# Mutational analysis of a nanobody against a DUF4399 protein

The target was a DUF4399 domain-containing protein from Bacillaceae.

Target sequence: MTYKIVSFFIIFGTAGLMLYGHTANSHFISHLTENHSHRAVEAEEPVPELIIRLEETEGGYLLHEETEHFRFTRDEAVTPGGHGHLYVNGEREARVYAFPYALGELDPGTEITLVLADHEHRILTTGGYDISSNATIK

Starting nanobody, numbered sequentially rather than by an antibody scheme: QVQLVESGGGLVQAEGSLRLSCLVSGDISESYILGWYRQAPGKQREFVARINSNGITLYADSVRGRFTISKDNSKKTLYLQMGSLQPEDTAVYYCRLFDWSIYWGQGTQVTVSS

The two are predicted to dock like this:
């Protein structure tokens, strides 16, 4: 919970528990950071928007997207523009430039995340958060 | 078929507070972005705040620290809690949904007197 992070500084009285919880939380945060440890850049206004959805077909799932203030393209003259970093259950799987994108067959409960990146492969952020969207295989 | 209906606008004194609501009706997808925009007379509509389906928020610099966007999924309602209001916040406030298409509400007038 974000409020617990802010309240963390009551910590001198609970250093052992908070250090232990902090260490475990840091490993989780470090794991997420390593999965998203690519260079990052704060997006300029108007800040890009991204939504995704999954379509089930006979050949598996297709990933669809819509954006505002960003274009998926290899054309470096188009700005803001770039590609998506595709994650499946938190593991980086691909760079995606075009949609719909074929995901293949995936088990129910699989989490799909798409994160915007610029032409220099830097993850776009706003207020310290990746500009991303999630969907779950049903 | 998606409709957005704002409420909660009105006249308030400077430094006052107001809460806007936006009722979302119709079917929306799992992934979406809801937001508030505003338009003062003679100006272009400008971004105020947004929240995505995962709860991640973004604020315009002019309102950061004074306004709070939130949503109640069970009531299908988007909120904007506005504090420390100034005359410059006077505008028509619009609810916006990005869900494969862009939908706008009709707007609610907020007037901040000095």
């Amino acid at each position: 919970m974000t409020y617990k992070i802010v309240s963390f500084f009551i910590i001198f009285g609970t250093a052992g528990l908070m250090l232990y919880g902090h260490t475990a939380n840091s490993h989780f945060i470090s794991h997420l950071t390593e999965n998203h440890s690519h260079r990052a850049v704060e997006a300029e206004e108007p800040v890009p928007e991204l939504i995704i959805r999954l379509e089930e077909t006979e050949g598996g799932y297709l990933l669809h997207e819509e954006t505002e203030h960003f274009r998926f393209t290899r054309d470096e003259a188009v700005t803001p523009g770039g590609h998506g970093h595709l994650y499946v259950n938190g593991e980086r799987e691909a760079r995606v430039y075009a949609f719909p994108y074929a995901l293949g067959e995936l088990d129910p409960g699989t989490e799909i995340t798409l994160v915007l990146a610029d032409h220099e492969h830097r993850i776009l952020t706003t207020g310290g958060y990746d500009i991303s969207s999630n969907a779950t295989i049903k | 078929q998606v409709q957005l209906v704002e409420s909660g606008g009105g006249l308030v004194q400077a430094e006052g507070s107001l809460r806007l609501s936006c009722l979302v009706s119709g079917d929306i997808s799992e992934s979406y972005i809801l937001g508030w925009y505003r338009q003062a007379p003679g100006k272009q509509r400008e971004f105020v705040a947004r929240i995505n389906s995962n709860g991640i928020t973004l604020y315009a610099d002019s309102v950061r620290g004074r306004f709070t966007i939130s949503k109640d999924n069970s009531k299908k309602t988007l909120y904007l809690q506005m504090g420390s209001l100034q005359p410059e916040d006077t505008a028509v406030y619009y609810c916006r949904l990005f869900d494969w298409s862009i939908y706008w509400g009709q707007g609610t007038q907020v007037t901040v007197s000095s």

All structures and outcomes described here were predicted by computation, and none was checked by experiment.

## The CDR1 contacts and the CDR3 loop

Step 1 introduced Ser31Asn in the nanobody's CDR1 and Asn54Asp in its CDR2. Ser31 had hydrogen-bonded to target Ser133 and the backbone of target Ile52, and Asn54 to target Asn134. The modelled interaction got stronger, and this variant became the incumbent, the design on which further mutations were made. Asn31 packed against target Ile51 and bonded to the target backbone at Ile52 and Asn134, while Asp54 kept the bond to Asn134. The longer amide at position 31 may bridge the two target strands better, although neither mutation was tested alone.

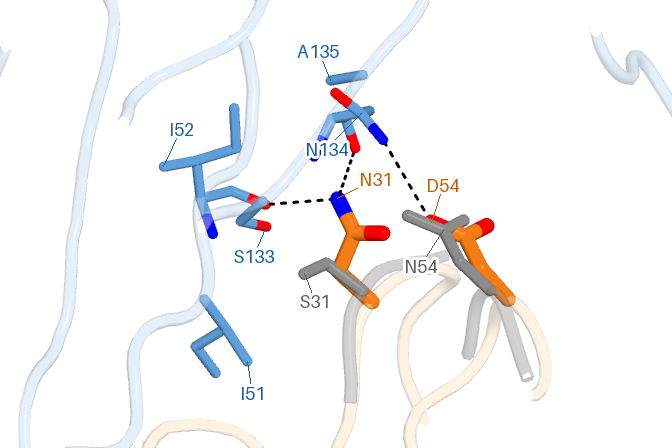
Ser31Asn and Asn54Asp near target Ile51, Ile52, Ser133 and Asn134, with old side chains in gray, new ones in orange and target residues in blue. Here and below, any dashes link polar atoms that lie close in one sampled model; the text goes by what most predictions agree on, which may be fewer bonds.

Step 2 paired Asn31Ile, at that bridging position, with Phe98Leu in CDR3, where the ring lay against target Glu49, Ile51, Glu66, Thr67 and Glu68. The pair came out far behind in the prediction, and no reliable binding mode emerged. An isoleucine side chain cannot hydrogen-bond and leucine covers less surface than phenylalanine, so either could have contributed.

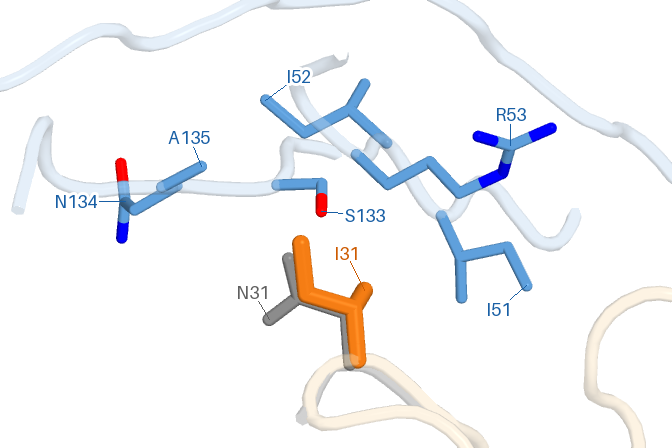
Asn31Ile, overlaid on the earlier pose, near target Ile51, Ile52 and Asn134.

Step 3 combined Asn31Pro with Tyr32Thr, replacing the same amide and a neighbour that only grazed target Ile51. Predicted binding weakened sharply, and the complex could not be placed with confidence. Proline lacks hydrogen-bond donors and may also have distorted CDR1, as might the loss of the tyrosine.

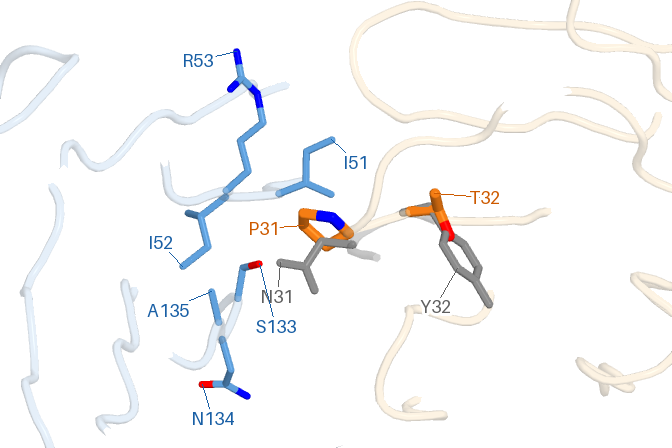
Asn31Pro and Tyr32Thr, overlaid on the earlier pose, near target Ile51, Ile52 and Asn134.

In step 4, Ser101Gly altered a CDR3 residue that had no consistent contact with the target. The modelled interaction became much stronger, and the mutation was carried forward. Gly101 merely brushed target Glu66, too little to explain the gain. Glycine may instead let the loop adopt a backbone shape that seats its neighbours better.

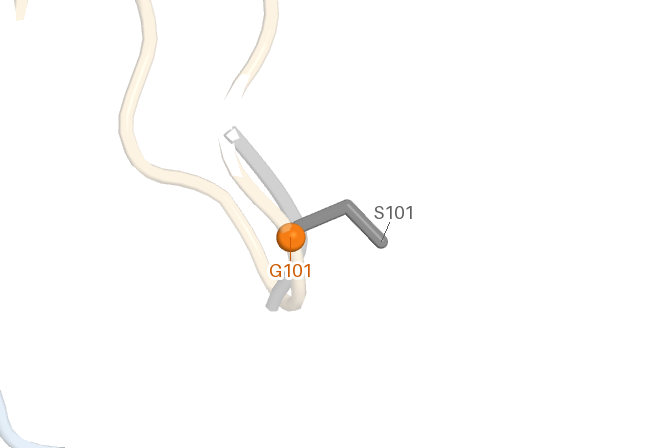
Ser101Gly, with the earlier binder overlaid on the new pose and no target residue near enough to draw.

Step 5 tested Asn31Leu with Phe98Arg. Asn31 bonded to the target backbone at Ile52 and Asn134, and Phe98 covered target Ile51 and the nearby glutamates. The variant fell far behind in the prediction and had no well-defined pose. Leucine cannot make the amide's bonds, and arginine, despite the surrounding acids, may fit poorly where a nonpolar ring had packed.

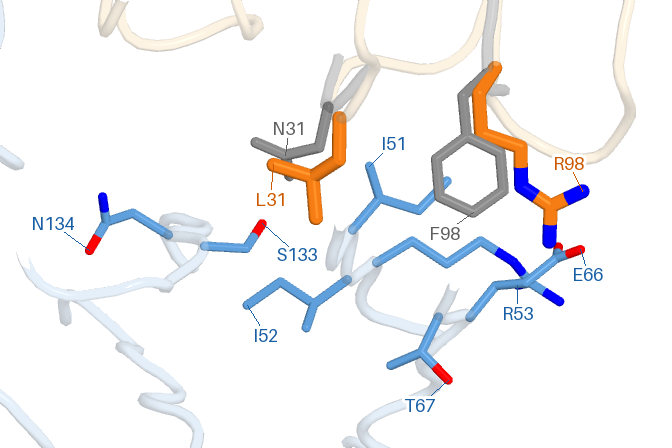
Asn31Leu and Phe98Arg, overlaid on the earlier pose, near target Ile51, Ile52, Glu66 and Asn134.

## Target Glu49 and the surrounding loops

Step 6 made Arg96Glu in CDR3, where the arginine formed a salt bridge with target Glu49. This was predicted to weaken binding greatly, and the nanobody's placement became uncertain. Reversing the charge probably turned an attraction into a repulsion.

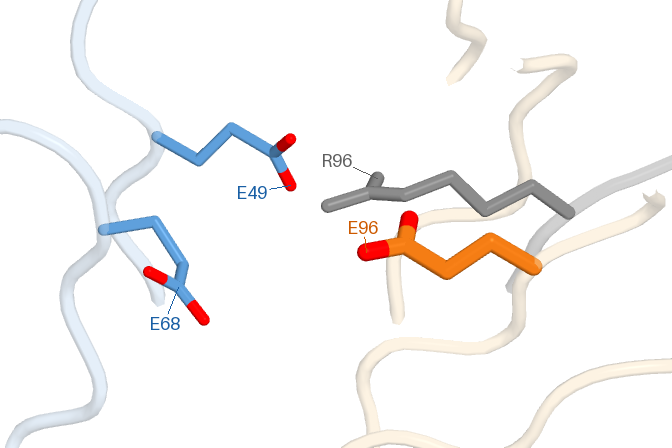
Arg96Glu with target Glu49 and Glu68.

In step 7, Arg96Asn replaced the same salt-bridging arginine, while Asp54Phe replaced the hydrogen-bond partner of target Asn134. The modelled interaction was much weaker, with no dependable structure to inspect. Neutral asparagine cannot form a salt bridge, and phenylalanine has no polar group, so both contacts were presumably forfeited.

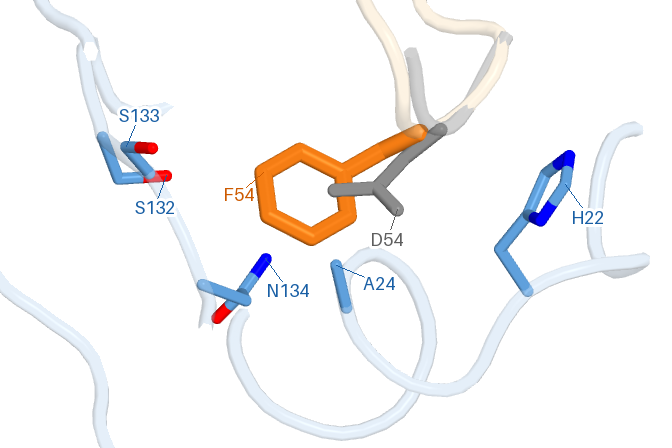
Asp54Phe, overlaid on the earlier pose, near target His22, Ser133 and Asn134.

Step 8 introduced Arg50Asn in CDR2. Arg50 also formed a salt bridge with target Glu49, packed against target Val47 and Glu49, and hydrogen-bonded to the target backbone at Val47 and Pro48. The prediction put the variant far behind the incumbent. Asn50 scarcely reached Glu49, and the pose shifted, separating binder Leu58 from target Val47 and binder Trp100 from target Ile52. New contacts, including a salt bridge from binder Asp99 to target Arg53, did not compensate. Arginine's reach and charge appeared to anchor this side of the interface.

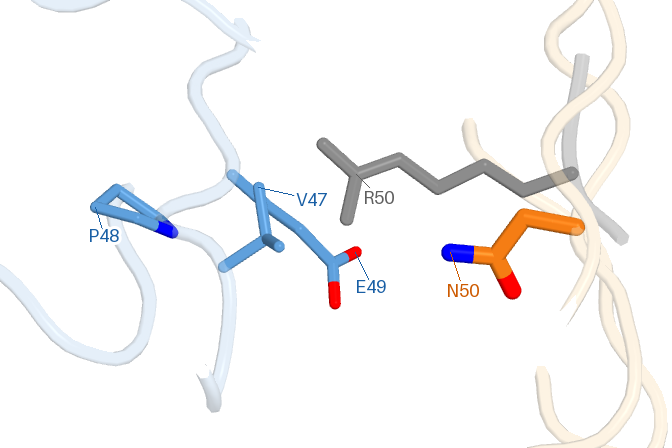
Arg50Asn with target Val47, Pro48 and Glu49.

Step 9 changed CDR1 through Asn31Pro, Tyr32Gln and Ile33Leu. Asn31 bonded to the target backbone, Tyr32 skimmed target Ile51, and Ile33 rested on target Glu49 and Ile51. Predicted binding dropped steeply, and no clear pose was found. As in step 3, proline at position 31 was a plausible cause, but it again came with other mutations.

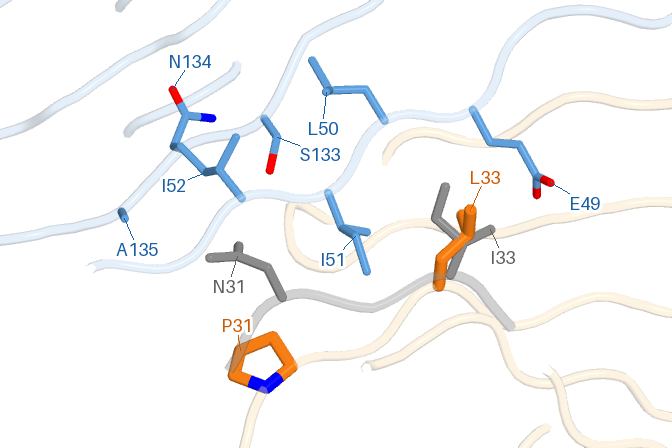
Asn31Pro and Ile33Leu, overlaid on the earlier pose, near target Glu49, Ile51, Ile52 and Asn134.

Step 10 combined Asp54Leu and Leu58Phe in CDR2. Asp54 hydrogen-bonded to target Asn134, and Leu58 lay against target Val47 and Thr126. The modelled interaction got weaker. Leu54 made only marginal contact with Asn134, and Phe58 kept Thr126 but lost Val47. The missing hydrogen bond, the reduced nonpolar packing or both could account for the decline.

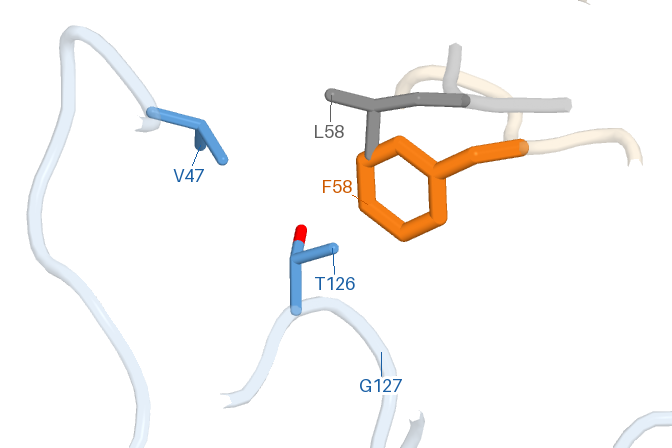
Leu58Phe with target Val47, Thr126 and Gly127.

## CDR3 along the target strands

In step 11, Ile102Met replaced a side chain that packed against target Glu68. It came out behind in the prediction. Met102 touched the same residue, so the contacts did not explain the difference, although the stiffer, branched isoleucine may hold its place more readily.

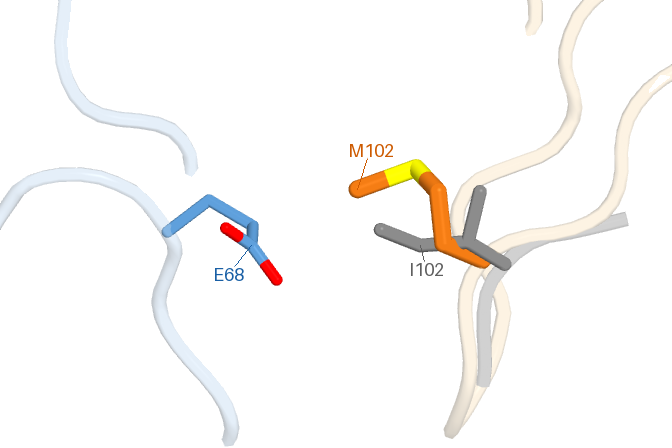
Ile102Met with target Glu68.

Step 12 brought together Asp54Tyr, Ile56Asn and Trp100Pro. Asp54 bonded to target Asn134, Ile56 had no stable contact in this incumbent, and Trp100 spanned target Ile51 to Arg53 and His64 to Glu66. Binding was predicted to be far weaker, and the pose was unresolved. Exchanging a broad indole for proline probably removed packing across both strands, but the CDR2 mutations may have contributed too.

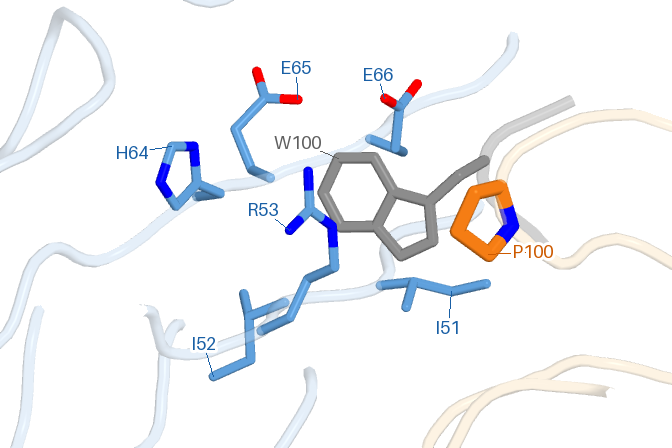
Trp100Pro with target Ile51, Ile52, Arg53, His64, Glu65 and Glu66.

Step 13 made Arg96Asn alone, at the salt bridge to target Glu49. The modelled interaction weakened greatly, again without a reliable pose. This mutation was therefore enough to produce a loss like that of step 7. Together with step 6, it suggested that the position needs a long, positive side chain, since a neutral replacement failed as well as an acidic one.

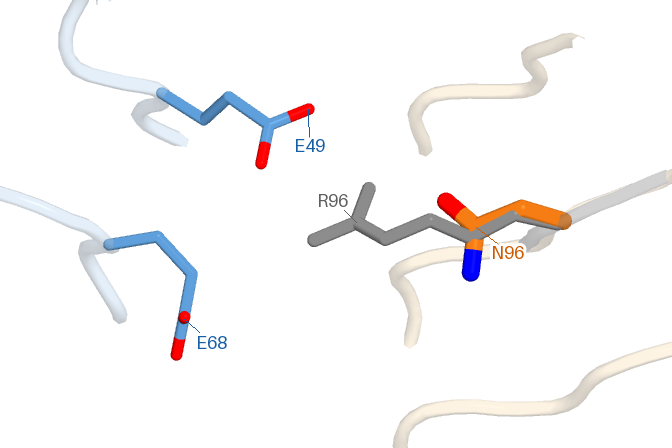
Arg96Asn, overlaid on the earlier pose, near target Glu49 and Glu68.

Step 14 tested Phe98Leu by itself, replacing the ring that contacted target Glu49, Ile51 and Glu66 to Glu68. The mutation was predicted to weaken binding. Leu98 kept those contacts except for Thr67, but binder Trp100 lost its packing against target Ile51, Ile52 and Glu65. New polar contacts with target Arg53 and Glu66 did not make up for this. The shorter, branched leucine may support the tryptophan less well. The milder loss also hinted that Asn31Ile had mattered in step 2, although the incumbent had changed since then.

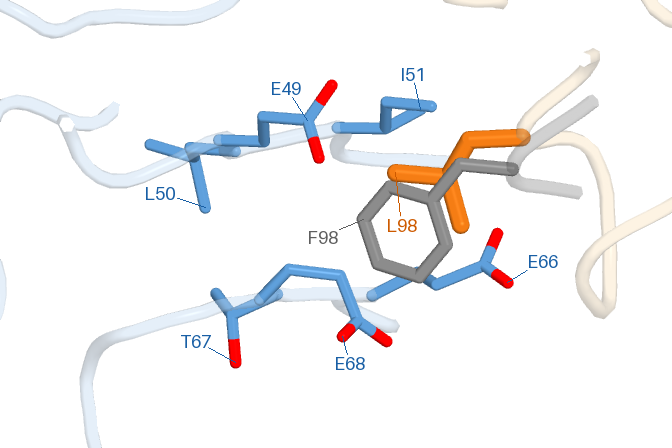
Phe98Leu with target Glu49, Ile51, Glu66, Thr67 and Glu68.

In step 15, Asp99Gly removed a side chain at a position that only brushed target Ile51. The variant came out ahead in the prediction and became the incumbent. Gly99 lightly touched target Ile51 and Glu66, and binder Trp100 gained a backbone hydrogen bond to Glu66. That bond had also appeared in steps 8 and 14, so it did not guarantee a gain. Extra backbone freedom, or less negative charge near the target's glutamates, may have helped.

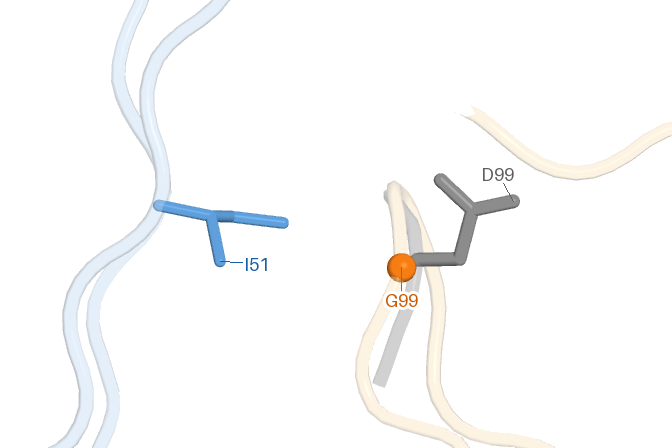
Asp99Gly with target Ile51.

## Polar contacts and packing across the CDRs

Step 16 paired Asn31Asp with Arg96Gln. Asn31 packed against target Ile51 and bonded to target Ser133 and the backbone at Ile52 and Asn134, while Arg96 paired with target Glu49. Predicted binding was much weaker, and the nanobody had no settled position. Aspartate lacks the amide's hydrogen-bond donor and glutamine lacks arginine's charge. Both also made the binder more negative, which probably suited this acidic surface poorly.

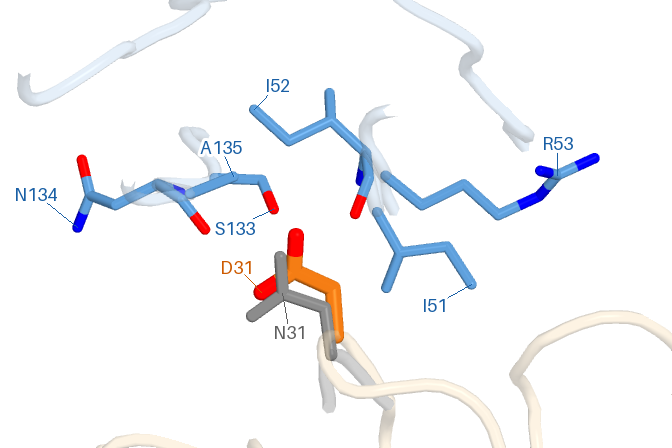
Asn31Asp, overlaid on the earlier pose, near target Ile51, Ile52, Ser133 and Asn134.

Step 17 made Arg50Trp, replacing the arginine that engaged target Glu49 and the target backbone at Val47 and Pro48. It finished far behind in the prediction, with no trustworthy pose. Since a large aromatic residue served poorly here, as had a small amide, the position probably depended on arginine's charge and hydrogen-bond donors.

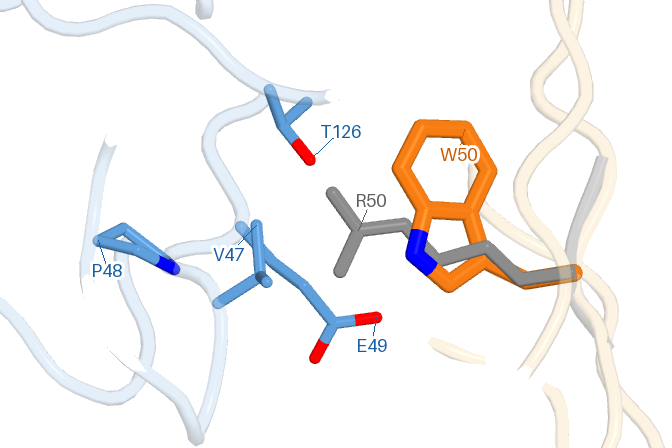
Arg50Trp, overlaid on the earlier pose, near target Val47, Pro48, Glu49 and Thr126.

Step 18 combined Ile28Leu, Ile56Trp and Phe98Met. Ile28 made no regular target contact, Ile56 now packed against target Tyr129, and Phe98 covered target Glu49, Ile51 and Glu66 to Glu68. The modelled interaction got stronger, and all three mutations were kept. Leu28 still lacked a steady contact, Trp56 lay against Tyr129, and Met98 gained target Leu50 while giving up Thr67. Tryptophan may offer the tyrosine a broader face, and unbranched methionine may adapt where leucine could not, but their contributions were not separated.

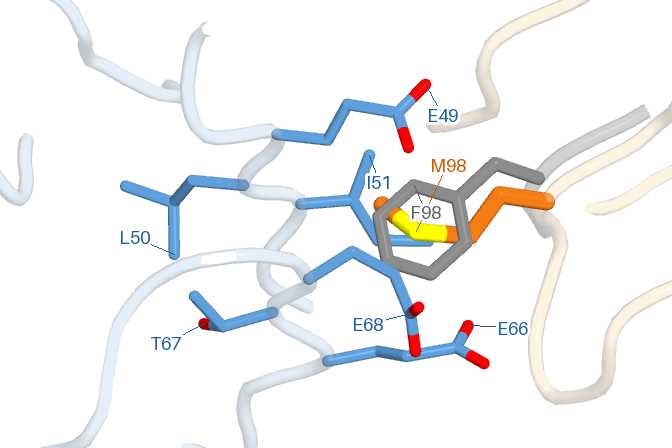
Phe98Met with target Glu49, Leu50, Ile51, Glu66, Thr67 and Glu68.

## The interface as a whole

The best design was the step 18 variant, which came out far ahead of the starting nanobody in the prediction. It carried Ile28Leu, Ser31Asn, Asn54Asp, Ile56Trp, Phe98Met, Asp99Gly and Ser101Gly. Its confidently modelled interface also included a salt bridge from binder Glu30 to target Lys138 and a backbone hydrogen bond from binder Gly101 to target Glu66. The bond from binder Asp54 to target Asn134 was no longer evident.

Final sequence: QVQLVESGGGLVQAEGSLRLSCLVSGDLSENYILGWYRQAPGKQREFVARINSDGWTLYADSVRGRFTISKDNSKKTLYLQMGSLQPEDTAVYYCRLMGWGIYWGQGTQVTVSS

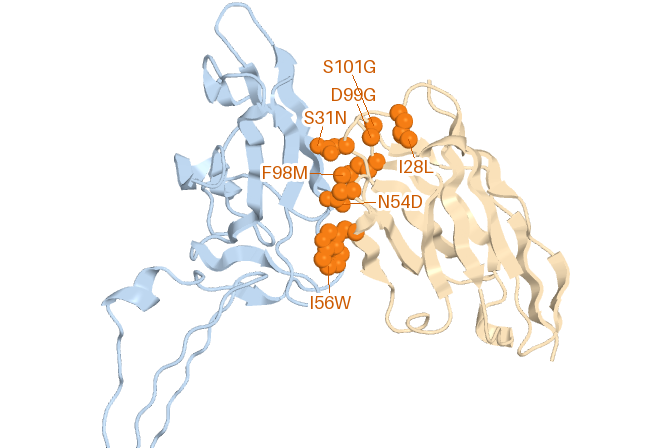
The final complex, with the target in pale blue, the binder in pale orange and side chains that differ from the start as orange spheres.

Against this target, the predictions most clearly favored arginines at binder positions 50 and 96, both paired with target Glu49. In CDR3 they favored glycine at 101 and, less strongly, at 99, alongside nonpolar residues covering the target strands: phenylalanine or methionine at 98, tryptophan at 100 and isoleucine at 102. They also favored asparagine at 31 to hydrogen-bond to the target backbone, leucine at 58 against target Val47, and possibly tryptophan at 56 against target Tyr129. The evidence for these last three, for Trp100 and for Met98 came only from combined mutations.

The predictions argued against replacing either arginine, placing leucine at 98 or placing methionine at 102. With less certainty, they also disfavored nonpolar, acidic or proline residues at 31, bulky hydrophobic residues at 54, and proline at 100.